Shaping a nanobody against a Cytophagales nucleotidyltransferase domain

A tryptophan marks one end of the site, on a helix that continues past acidic residues and a run of valines before turning into a loop and a short strand. This surface belongs to a nucleotidyltransferase domain-containing protein from Cytophagales, and the binder facing it is a nanobody. All structures and outcomes here are computed rather than measured, so real binding may differ.

The target sequence: MTSLQQITSEFKQSMLRLYGDQLAQVILYGSYARGDYNAESDVDLAVVLHIERVERWREVERIAPVVVDLSVKYNCLISPIVLEASRLNGSQNLFIRHVRQEGIAL

The starting nanobody: QVQLQESGGGLVQAGGSLRLSCAASGSIPSINATTWYRQAPGKQREWVATMLKKDYVLYASSVEGRFTLSRDNAKNTVYLQMNSLKPEDTAVYYCNLQTKKAEYWGQGTQVTVSS

Computed backbone of the complex, before any changes:
Amino acid sequence: MTSLQQITSEFKQSMLRLYGDQLAQVILYGSYARGDYNAESDVDLAVVLHIERVERWREVERIAPVVVDLSVKYNCLISPIVLEASRLNGSQNLFIRHVRQEGIAL
Amino acid sequence: QVQLQESGGGLVQAGGSLRLSCAASGSIPSINATTWYRQAPGKQREWVATMLKKDYVLYASSVEGRFTLSRDNAKNTVYLQMNSLKPEDTAVYYCNLQTKKAEYWGQGTQVTVSS
């Protein structure tokens, strides 16, 4: 199992423990999803929730221990975002469209 | 060995500011994370903020927008700038440093915010 596979698997398992049925999906995006990463690339992850209104700073605080632990364990920077499933599917925001287009559901 | 020294604590009135320092000395390997915790009397230790690689910072919701972590690599020092202080910020603040091999703790610095 590669380090990326280990990181994404452990991250997803932790999100399942934290969110249960509220977790819609975890998406890998950015350079690792495109395949153009290097040794200094962040691991860009989107946590998609069935919550109608996500307060991003609150949810990022909730996942912070996982982000810190895995970033230290694998000596990399894990860079999370958190968003609503409805926003992932319906938003015209260019960044969200990018996540939709290039992202890999984990 | 790595030695951590917190400083900058003290007594301040509500609405005021303090800057805490966490200085690392000794044989310092590559630092993966620097974390501030705080503990008020009779309460469990509370996570405040963590700085990861590339100066990426995560904040507890209770301090978001009021506290700022920064780094001075030349001094091997991480600063916690605390603004708009409230009485509930009163605690002993501890610095924690994680490397690939080990975790280090400071002795703590007292912050007291009076009303």
């Amino acid at each position: 199992m590669t380090s990326l596979q280990q990181i994404t698997s452990e991250f997803k398992q932790s999100m399942l423990r934290l969110y249960g049925d509220q977790l819609a999906q975890v998406i890998l995006y950015g350079s690792y999803a495109r395949g153009d990463y290097n040794a200094e690339s962040d691991v860009d992850l989107a946590v998609v929730l069935h919550i109608e209104r996500v307060e991003r700073w609150r949810e990022v605080e909730r996942i912070a221990p996982v982000v810190v632990d895995l970033s230290v364990k694998y000596n990399c920077l894990i860079s999370p975002i958190v968003l609503e499933a409805s926003r992932l599917n319906g938003s015209q925001n260019l960044f969200i469209r990018h996540v939709r287009q290039e992202g890999i559901a984990l | 060995q790595v030695q951590l020294q917190e400083s900058g604590g003290g007594l301040v009135q509500a609405g005021g500011s303090l800057r805490l320092s966490c200085a690392a000395s000794g044989s310092i390997p590559s630092i993966n994370a620097t974390t501030w915790y705080r503990q008020a009397p009779g309460k469990q230790r509370e996570w405040v903020a963590t700085m990861l690689k590339k100066d990426y910072v995560l904040y507890a919701s209770s301090v978001e927008g009021r506290f700022t972590l920064s780094r001075d690599n030349a001094k091997n020092t991480v600063y916690l700038q605390m603004n708009s202080l409230k009485p509930e910020d009163t605690a002993v603040y501890y610095c924690n440093l994680q490397t690939k091999k080990a975790e280090y703790w400071g002795q703590g610095t007292q912050v007291t915010v009076s009303s």

Numbering runs sequentially along each chain, not by an antibody scheme. Every mutation is in the nanobody, and each mutant is built on and compared with the current lead, initially the starting design.

What does p.Asn32Asp do in CDR1? The asparagine rests against the target's Val72 and hydrogen-bonds to its Asn75.

Result: Predicted affinity decreases. Aspartate keeps the Val72 contact but loses the hydrogen bond, perhaps because it lacks the amide's donor group. The nanobody's Lys100 reaches Asn75, evidently without making up the difference.

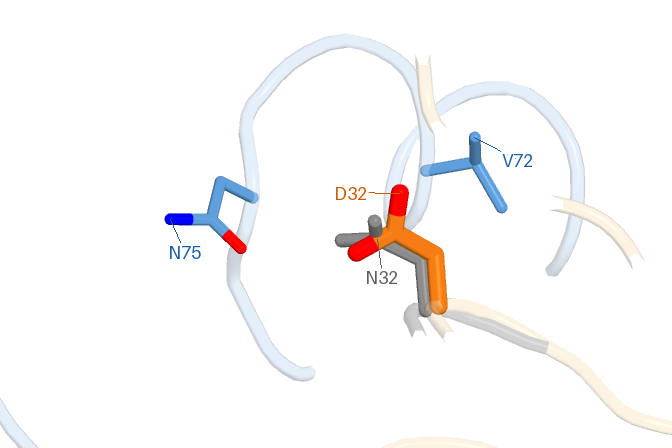
The p.Asn32Asp mutation beside target Val72 and Asn75, with the old side chain gray, the new one orange and target residues blue. Dashes in these pictures mark polar contacts in a single prediction; a bond that most other predictions lack is treated as absent in the text.

How does p.Thr50Leu/p.Leu58Ile fare in CDR2? Thr50 touches the target's Val68, and Leu58 lies against its Ala64 and Val67.

Result: The pair is expected to hurt badly, and the model cannot place the nanobody reliably. Added bulk at 50 or altered branching at 58 could spoil the fit against the helix.

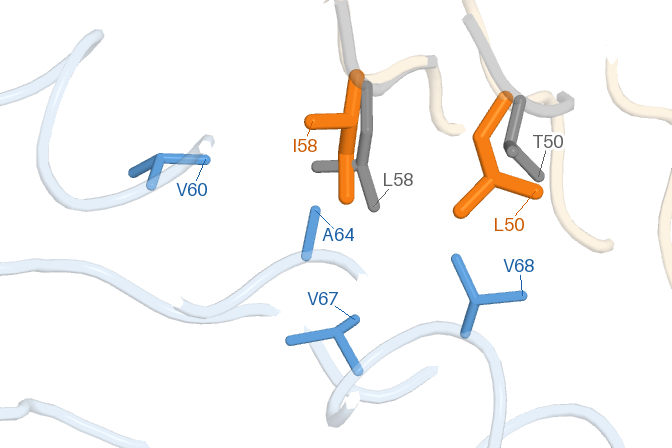
The p.Thr50Leu/p.Leu58Ile mutant laid onto the lead's pose, near target Ala64, Val67 and Val68.

What about p.Leu58Glu alone? It puts an acid in place of the leucine covering the target's Ala64 and Val67.

Result: Predicted affinity falls sharply, with no dependable binding arrangement. A carboxylate would probably shed water against these nonpolar side chains without finding a partner in return.

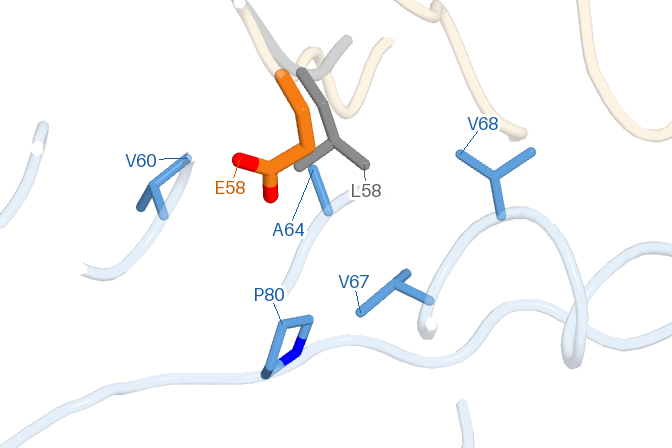
The p.Leu58Glu mutation near target Val60, Ala64, Val67, Val68 and Pro80.

What follows from p.Tyr56His/p.Tyr59Val in CDR2? Tyr56 lies across the target's Leu77 and Pro80, while Tyr59 only grazes its Glu61.

Result: This mutant is predicted to be strongly deleterious, and its placement is uncertain. The smaller, more polar histidine may cover the strand poorly, though the valine could also contribute.

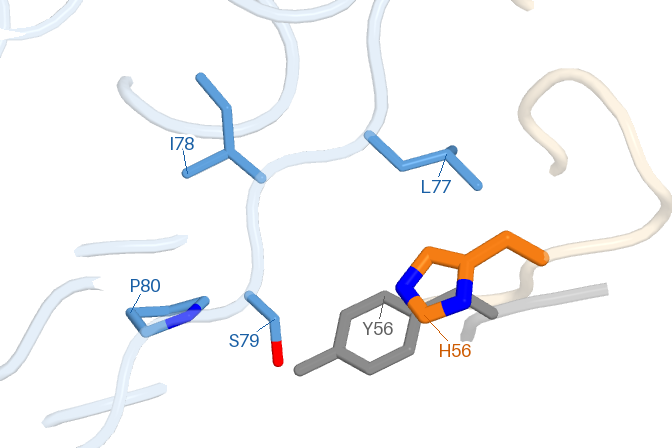
The p.Tyr56His mutation beside the target strand from Leu77 to Pro80.

How does the interface respond to p.Thr50Phe/p.Lys54His? Thr50 meets the target's Val68. Lys54, also in CDR2, forms a salt bridge with the target's Asp42, hydrogen-bonds to the Glu40 backbone and leans on Leu77.

Result: A large loss of affinity is expected, and no convincing complex emerges. Histidine lacks lysine's reach and reliable charge, and phenylalanine may crowd the helix. Either could be responsible.

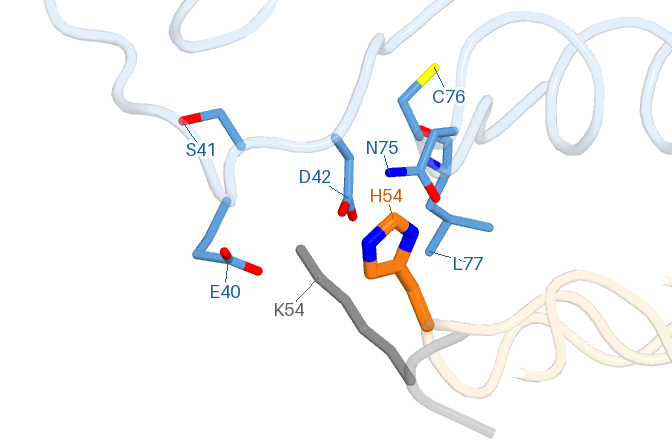
The p.Lys54His mutation, with the mutant laid onto the lead's pose, near target Glu40, Asp42 and Leu77.

What happens with p.Tyr56Leu? An aliphatic side chain replaces the ring over the target's Leu77 and Pro80.

Result: This mutation alone is expected to reduce affinity greatly, leaving the docking unresolved. Hydrophobicity seems insufficient here. Aromatic rings stack well against proline, so tyrosine's broad, flat face may be what counts.

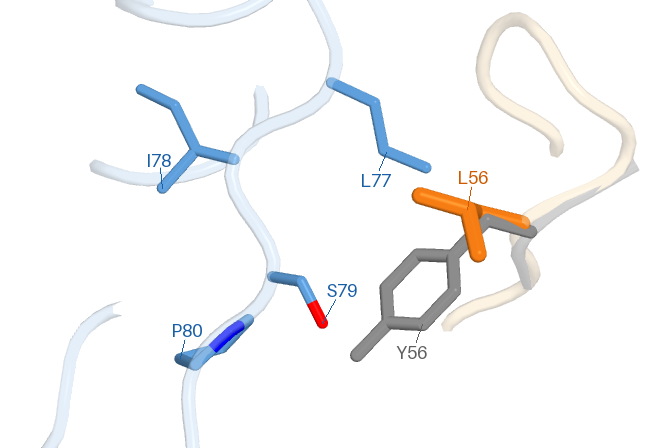
The p.Tyr56Leu mutant laid onto the lead's pose, beside target Leu77 to Pro80.

And p.Tyr56Met/p.Gln98Phe? Tyr56 covers the same stretch of strand, and Gln98 in CDR3 brushes the target's Val68 and Val72.

Result: Predicted affinity decreases steeply, without a trustworthy pose. Methionine also lacks a ring, which fits the previous outcome, but its effect cannot be separated from the phenylalanine's.

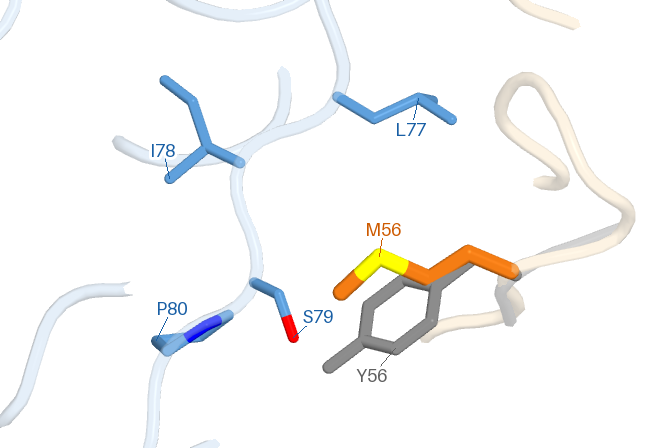
The p.Tyr56Met mutation beside target Leu77, Ile78, Ser79 and Pro80.

What does p.Gln98Arg bring? It gives a longer, positive side chain to the position skimming the target's Val68 and Val72.

Result: Predicted affinity increases, and this mutant becomes the current lead. Arginine lies against the target's Asp69 and forms a salt bridge with it, the likely source of the gain. Other nanobody contacts shift too: Ile31 meets Asn75, Lys53 reaches Cys76 and Leu77, and Asn32 lets go of Val72 and Asn75.

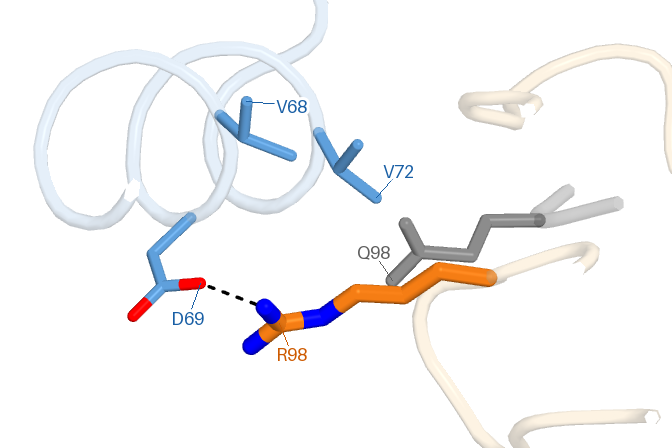
The p.Gln98Arg mutation near target Val68, Asp69 and Val72.

How does p.Thr99Ser/p.Lys100Thr play out in CDR3? Thr99 has only a glancing contact with the target's Val72, while Lys100 rests on it.

Result: The pair is expected to help, and both mutations are carried forward. Ser99 stays marginal, and Thr100 touches the target's Asn75. The nanobody's Asn32 regains Val72 and Asn75 and its Tyr56 settles on Pro80, while Ile31 leaves Asn75 and Lys53 leaves Leu77. Smaller side chains may let the loops sit more comfortably, but neither mutation can be credited alone.

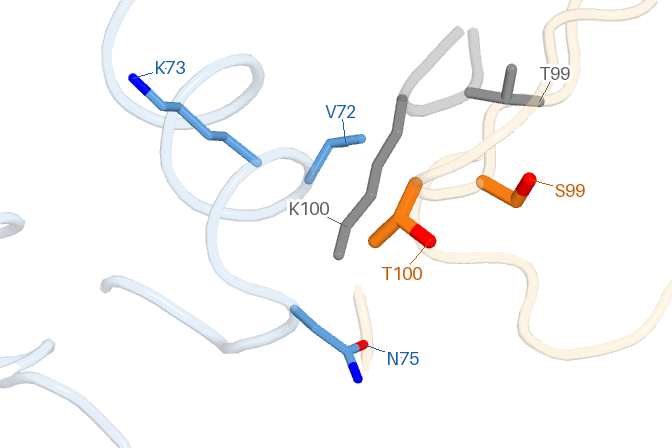
The p.Thr99Ser/p.Lys100Thr mutations near target Val72, Lys73 and Asn75.

What is the effect of p.Leu52Arg/p.Tyr59Phe in CDR2? Leu52 nestles among the target's Val68, Ser71 and Leu77, and Tyr59 sits at the margin near its Glu61.

Result: The combination is predicted to be highly deleterious, with no reliable model of the complex. A charge in that largely nonpolar hollow seems a likelier cause than the lost hydroxyl, although the two are not tested apart.

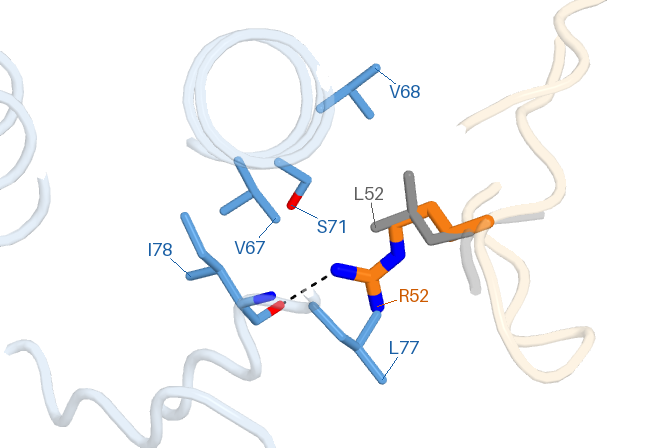
The p.Leu52Arg mutation among target Val67, Val68, Ser71, Leu77 and Ile78.

What if the mutation is p.Leu52Phe? The side chain between the target's Val68, Ser71 and Leu77 stays hydrophobic but grows.

Result: Predicted affinity drops a long way. The ring keeps leucine's partners and adds Val67, but its neighbours suffer: Lys54 loses the target's Leu77, Tyr56 loses Pro80 and Leu58 loses Ala64. The nanobody's Ala60 now touches the target's Glu61, and its Glu46 comes close to that like charge. The ring probably acts as a wedge, tilting the nanobody.

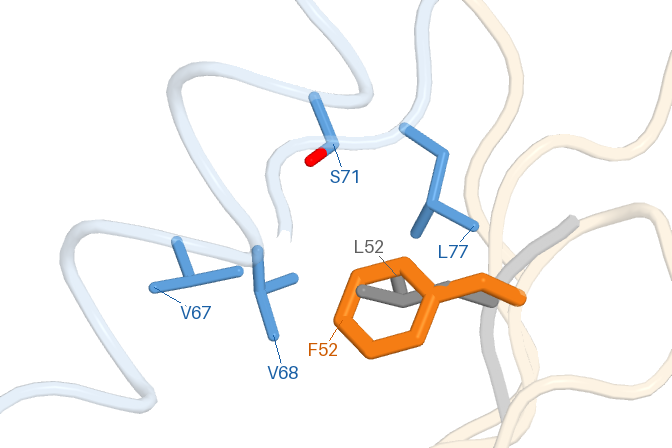
The p.Leu52Phe mutation among target Val67, Val68, Ser71 and Leu77.

Where does p.Ser99Gly lead? It removes a side chain that just skims the target's Val72.

Result: The mutation is predicted to be neutral and is not kept. Glycine is equally peripheral, and a new hydrogen bond from the nanobody's Asn32 to the Val72 backbone brings no clear gain. The serine side chain appears to contribute little.

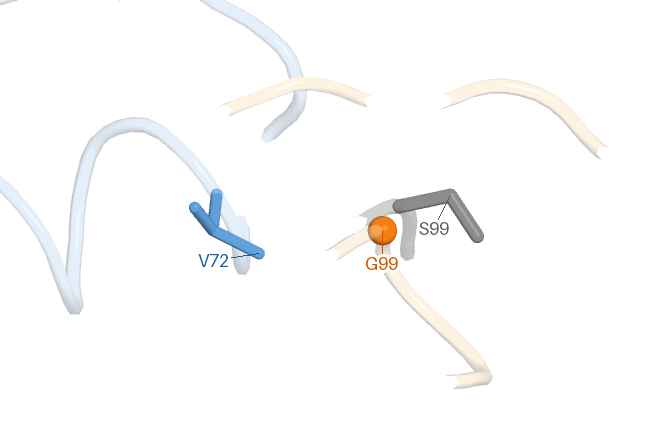
The p.Ser99Gly mutation near target Val72.

How does p.Leu52Tyr compare with the lead? A phenol ring replaces the leucine between the target's Val68, Ser71 and Leu77.

Result: It is expected to hurt severely, and the nanobody finds no settled position. Tyrosine probably shares phenylalanine's size problem and adds a hydroxyl that is costly to bury.

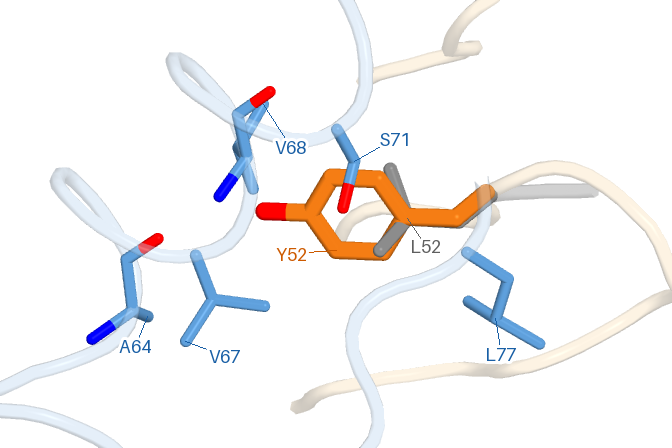
The p.Leu52Tyr mutant laid onto the lead's pose, near target Val67, Val68, Ser71 and Leu77.

What comes of p.Thr100Ile? The threonine currently touches the target's Asn75.

Result: Predicted affinity is essentially unchanged, so threonine stays. Isoleucine makes only faint contact with the target's Val72 and Lys73, suggesting that extra hydrophobic surface finds little use at this edge.

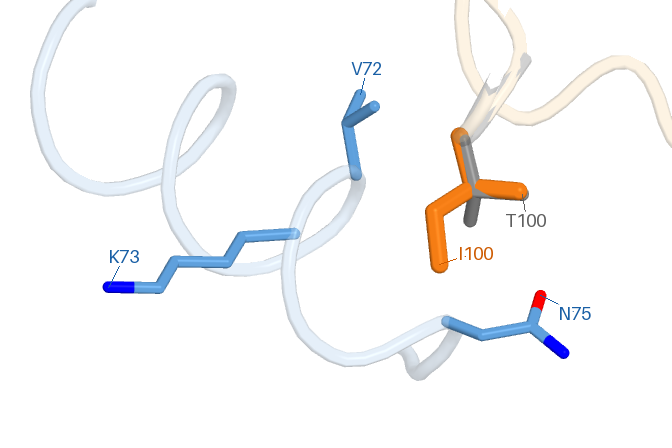
The p.Thr100Ile mutation near target Val72, Lys73 and Asn75.

What does p.Thr50Asn do? It exchanges the threonine against the target's Val68 for an amide.

Result: This is expected to reduce affinity. Asparagine still touches Val68, so the contacts alone do not explain the loss. Threonine's compact shape and methyl group may simply suit a valine better.

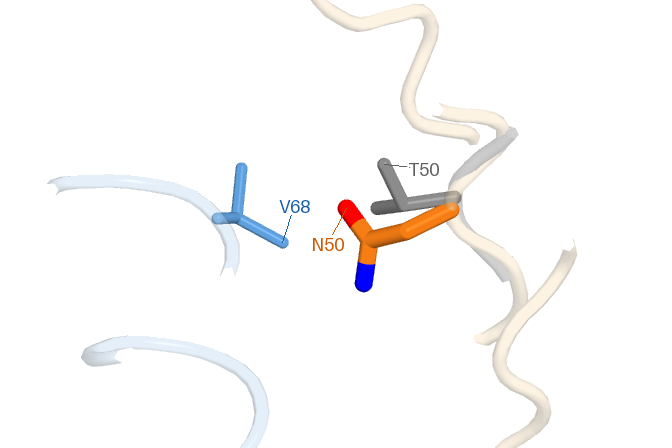
The p.Thr50Asn mutation beside target Val68.

How does p.Ile31Ser fare in CDR1? In the current lead, Ile31 has no consistent contact with the target.

Result: The mutation is expected to enhance affinity and joins the lead. Serine sits against the target's Asn75 and hydrogen-bonds both to it and to the Val72 backbone, while the nanobody's Asn32 gives up its contacts there. In CDR3, Arg98 trades Val72 for closer packing against Asp69, and Thr100 meets Val72. A small hydroxyl seems well matched to the polar groups at the helix end.

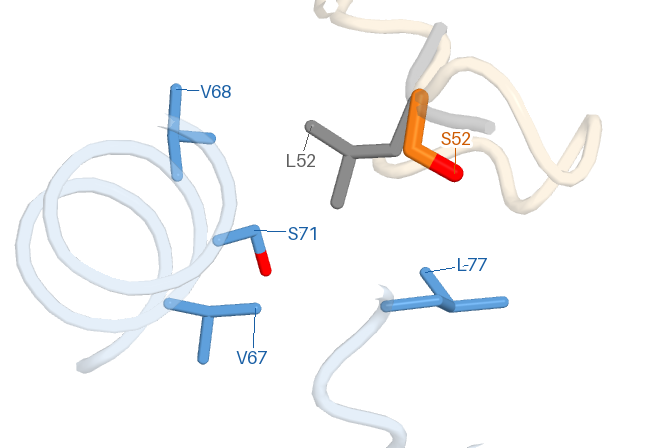
The p.Leu52Ser mutant laid onto the lead's pose, near target Val67, Val68, Ser71 and Leu77.



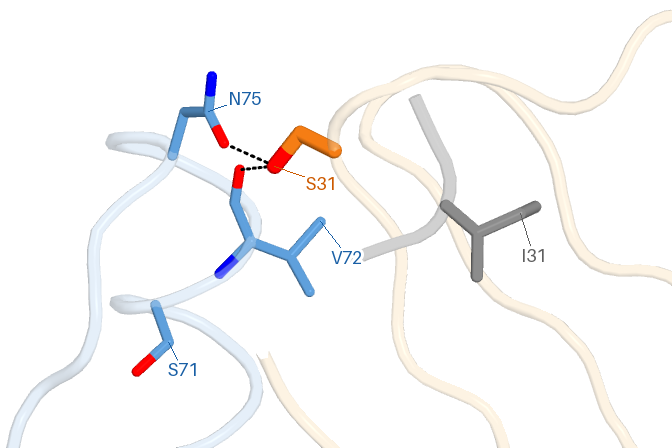
The p.Ile31Ser mutation near target Ser71, Val72 and Asn75, with the previous nanobody laid onto the new pose.

What about p.Lys54Gly/p.Leu58Asn? Lys54 engages the target's Glu40, Asp42 and Leu77, and Leu58 covers its Ala64 and Val67.

Result: Predicted affinity decreases greatly, and the pose becomes unreliable. Glycine cannot form the salt bridge and asparagine offers a polar group to a nonpolar patch, so both may contribute.

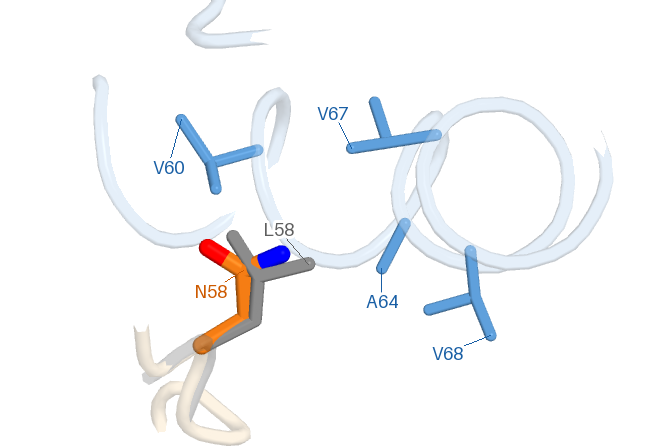
The p.Leu58Asn mutation, with the mutant laid onto the lead's pose, near target Ala64, Val67 and Val68.

What happens with p.Asn32Lys/p.Arg98Gly? Asn32 now only brushes the target's Val72, while Arg98 pairs with its Asp69.

Result: The pair is predicted to be strongly deleterious, with no credible docking. Losing the salt bridge is a plausible cause, though a long lysine might also disturb CDR1.

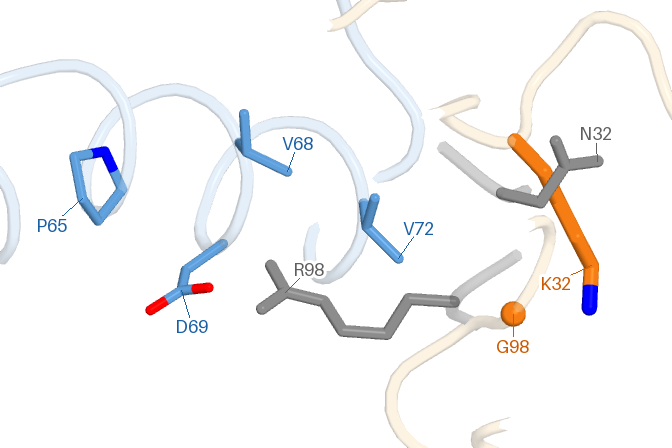
The p.Asn32Lys/p.Arg98Gly mutant laid onto the lead's pose, near target Val68, Asp69 and Val72.

The best design is therefore p.Ile31Ser/p.Gln98Arg/p.Thr99Ser/p.Lys100Thr, with a confidently modelled interface and much higher predicted affinity than the start.

Its sequence: QVQLQESGGGLVQAGGSLRLSCAASGSIPSSNATTWYRQAPGKQREWVATMLKKDYVLYASSVEGRFTLSRDNAKNTVYLQMNSLKPEDTAVYYCNLRSTKAEYWGQGTQVTVSS

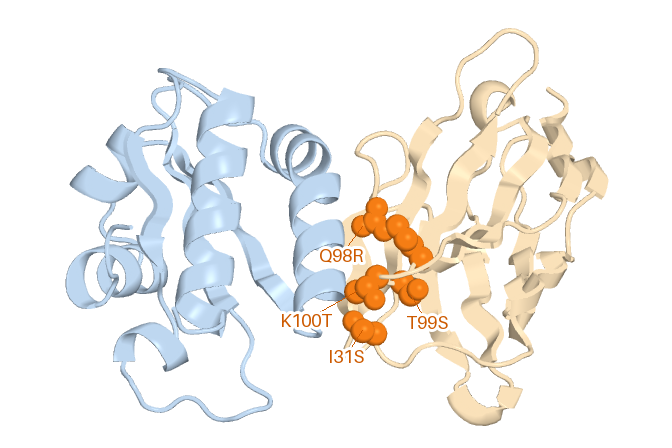
The final complex, with the target pale blue, the nanobody pale orange and the side chains that differ from the start as orange spheres.

The predictions favor a closely fitted CDR2 core: compact Thr50 against the target's Val68, Leu52 between helix and strand, aromatic Tyr56 over Leu77 and Pro80, and Leu58 on Ala64 and Val67. The nanobody's Trp47, Ser61 and Glu64 extend the interface toward the target's Glu61 and Trp57, though they go untested.

Around that core, the predictions favor long positive side chains facing the target's acids: Arg98 for Asp69 and probably Lys54 for Asp42, although Lys54 is only changed in pairs. The target's Asn75 suits hydrogen-bonding partners such as Ser31 and Lys53, while nanobody positions 99 and 100 tolerate some variation. The changes to avoid are larger, smaller or charged replacements at 52, loss of the tyrosine at 56, an amide at 50, and an acid at 32 or 58.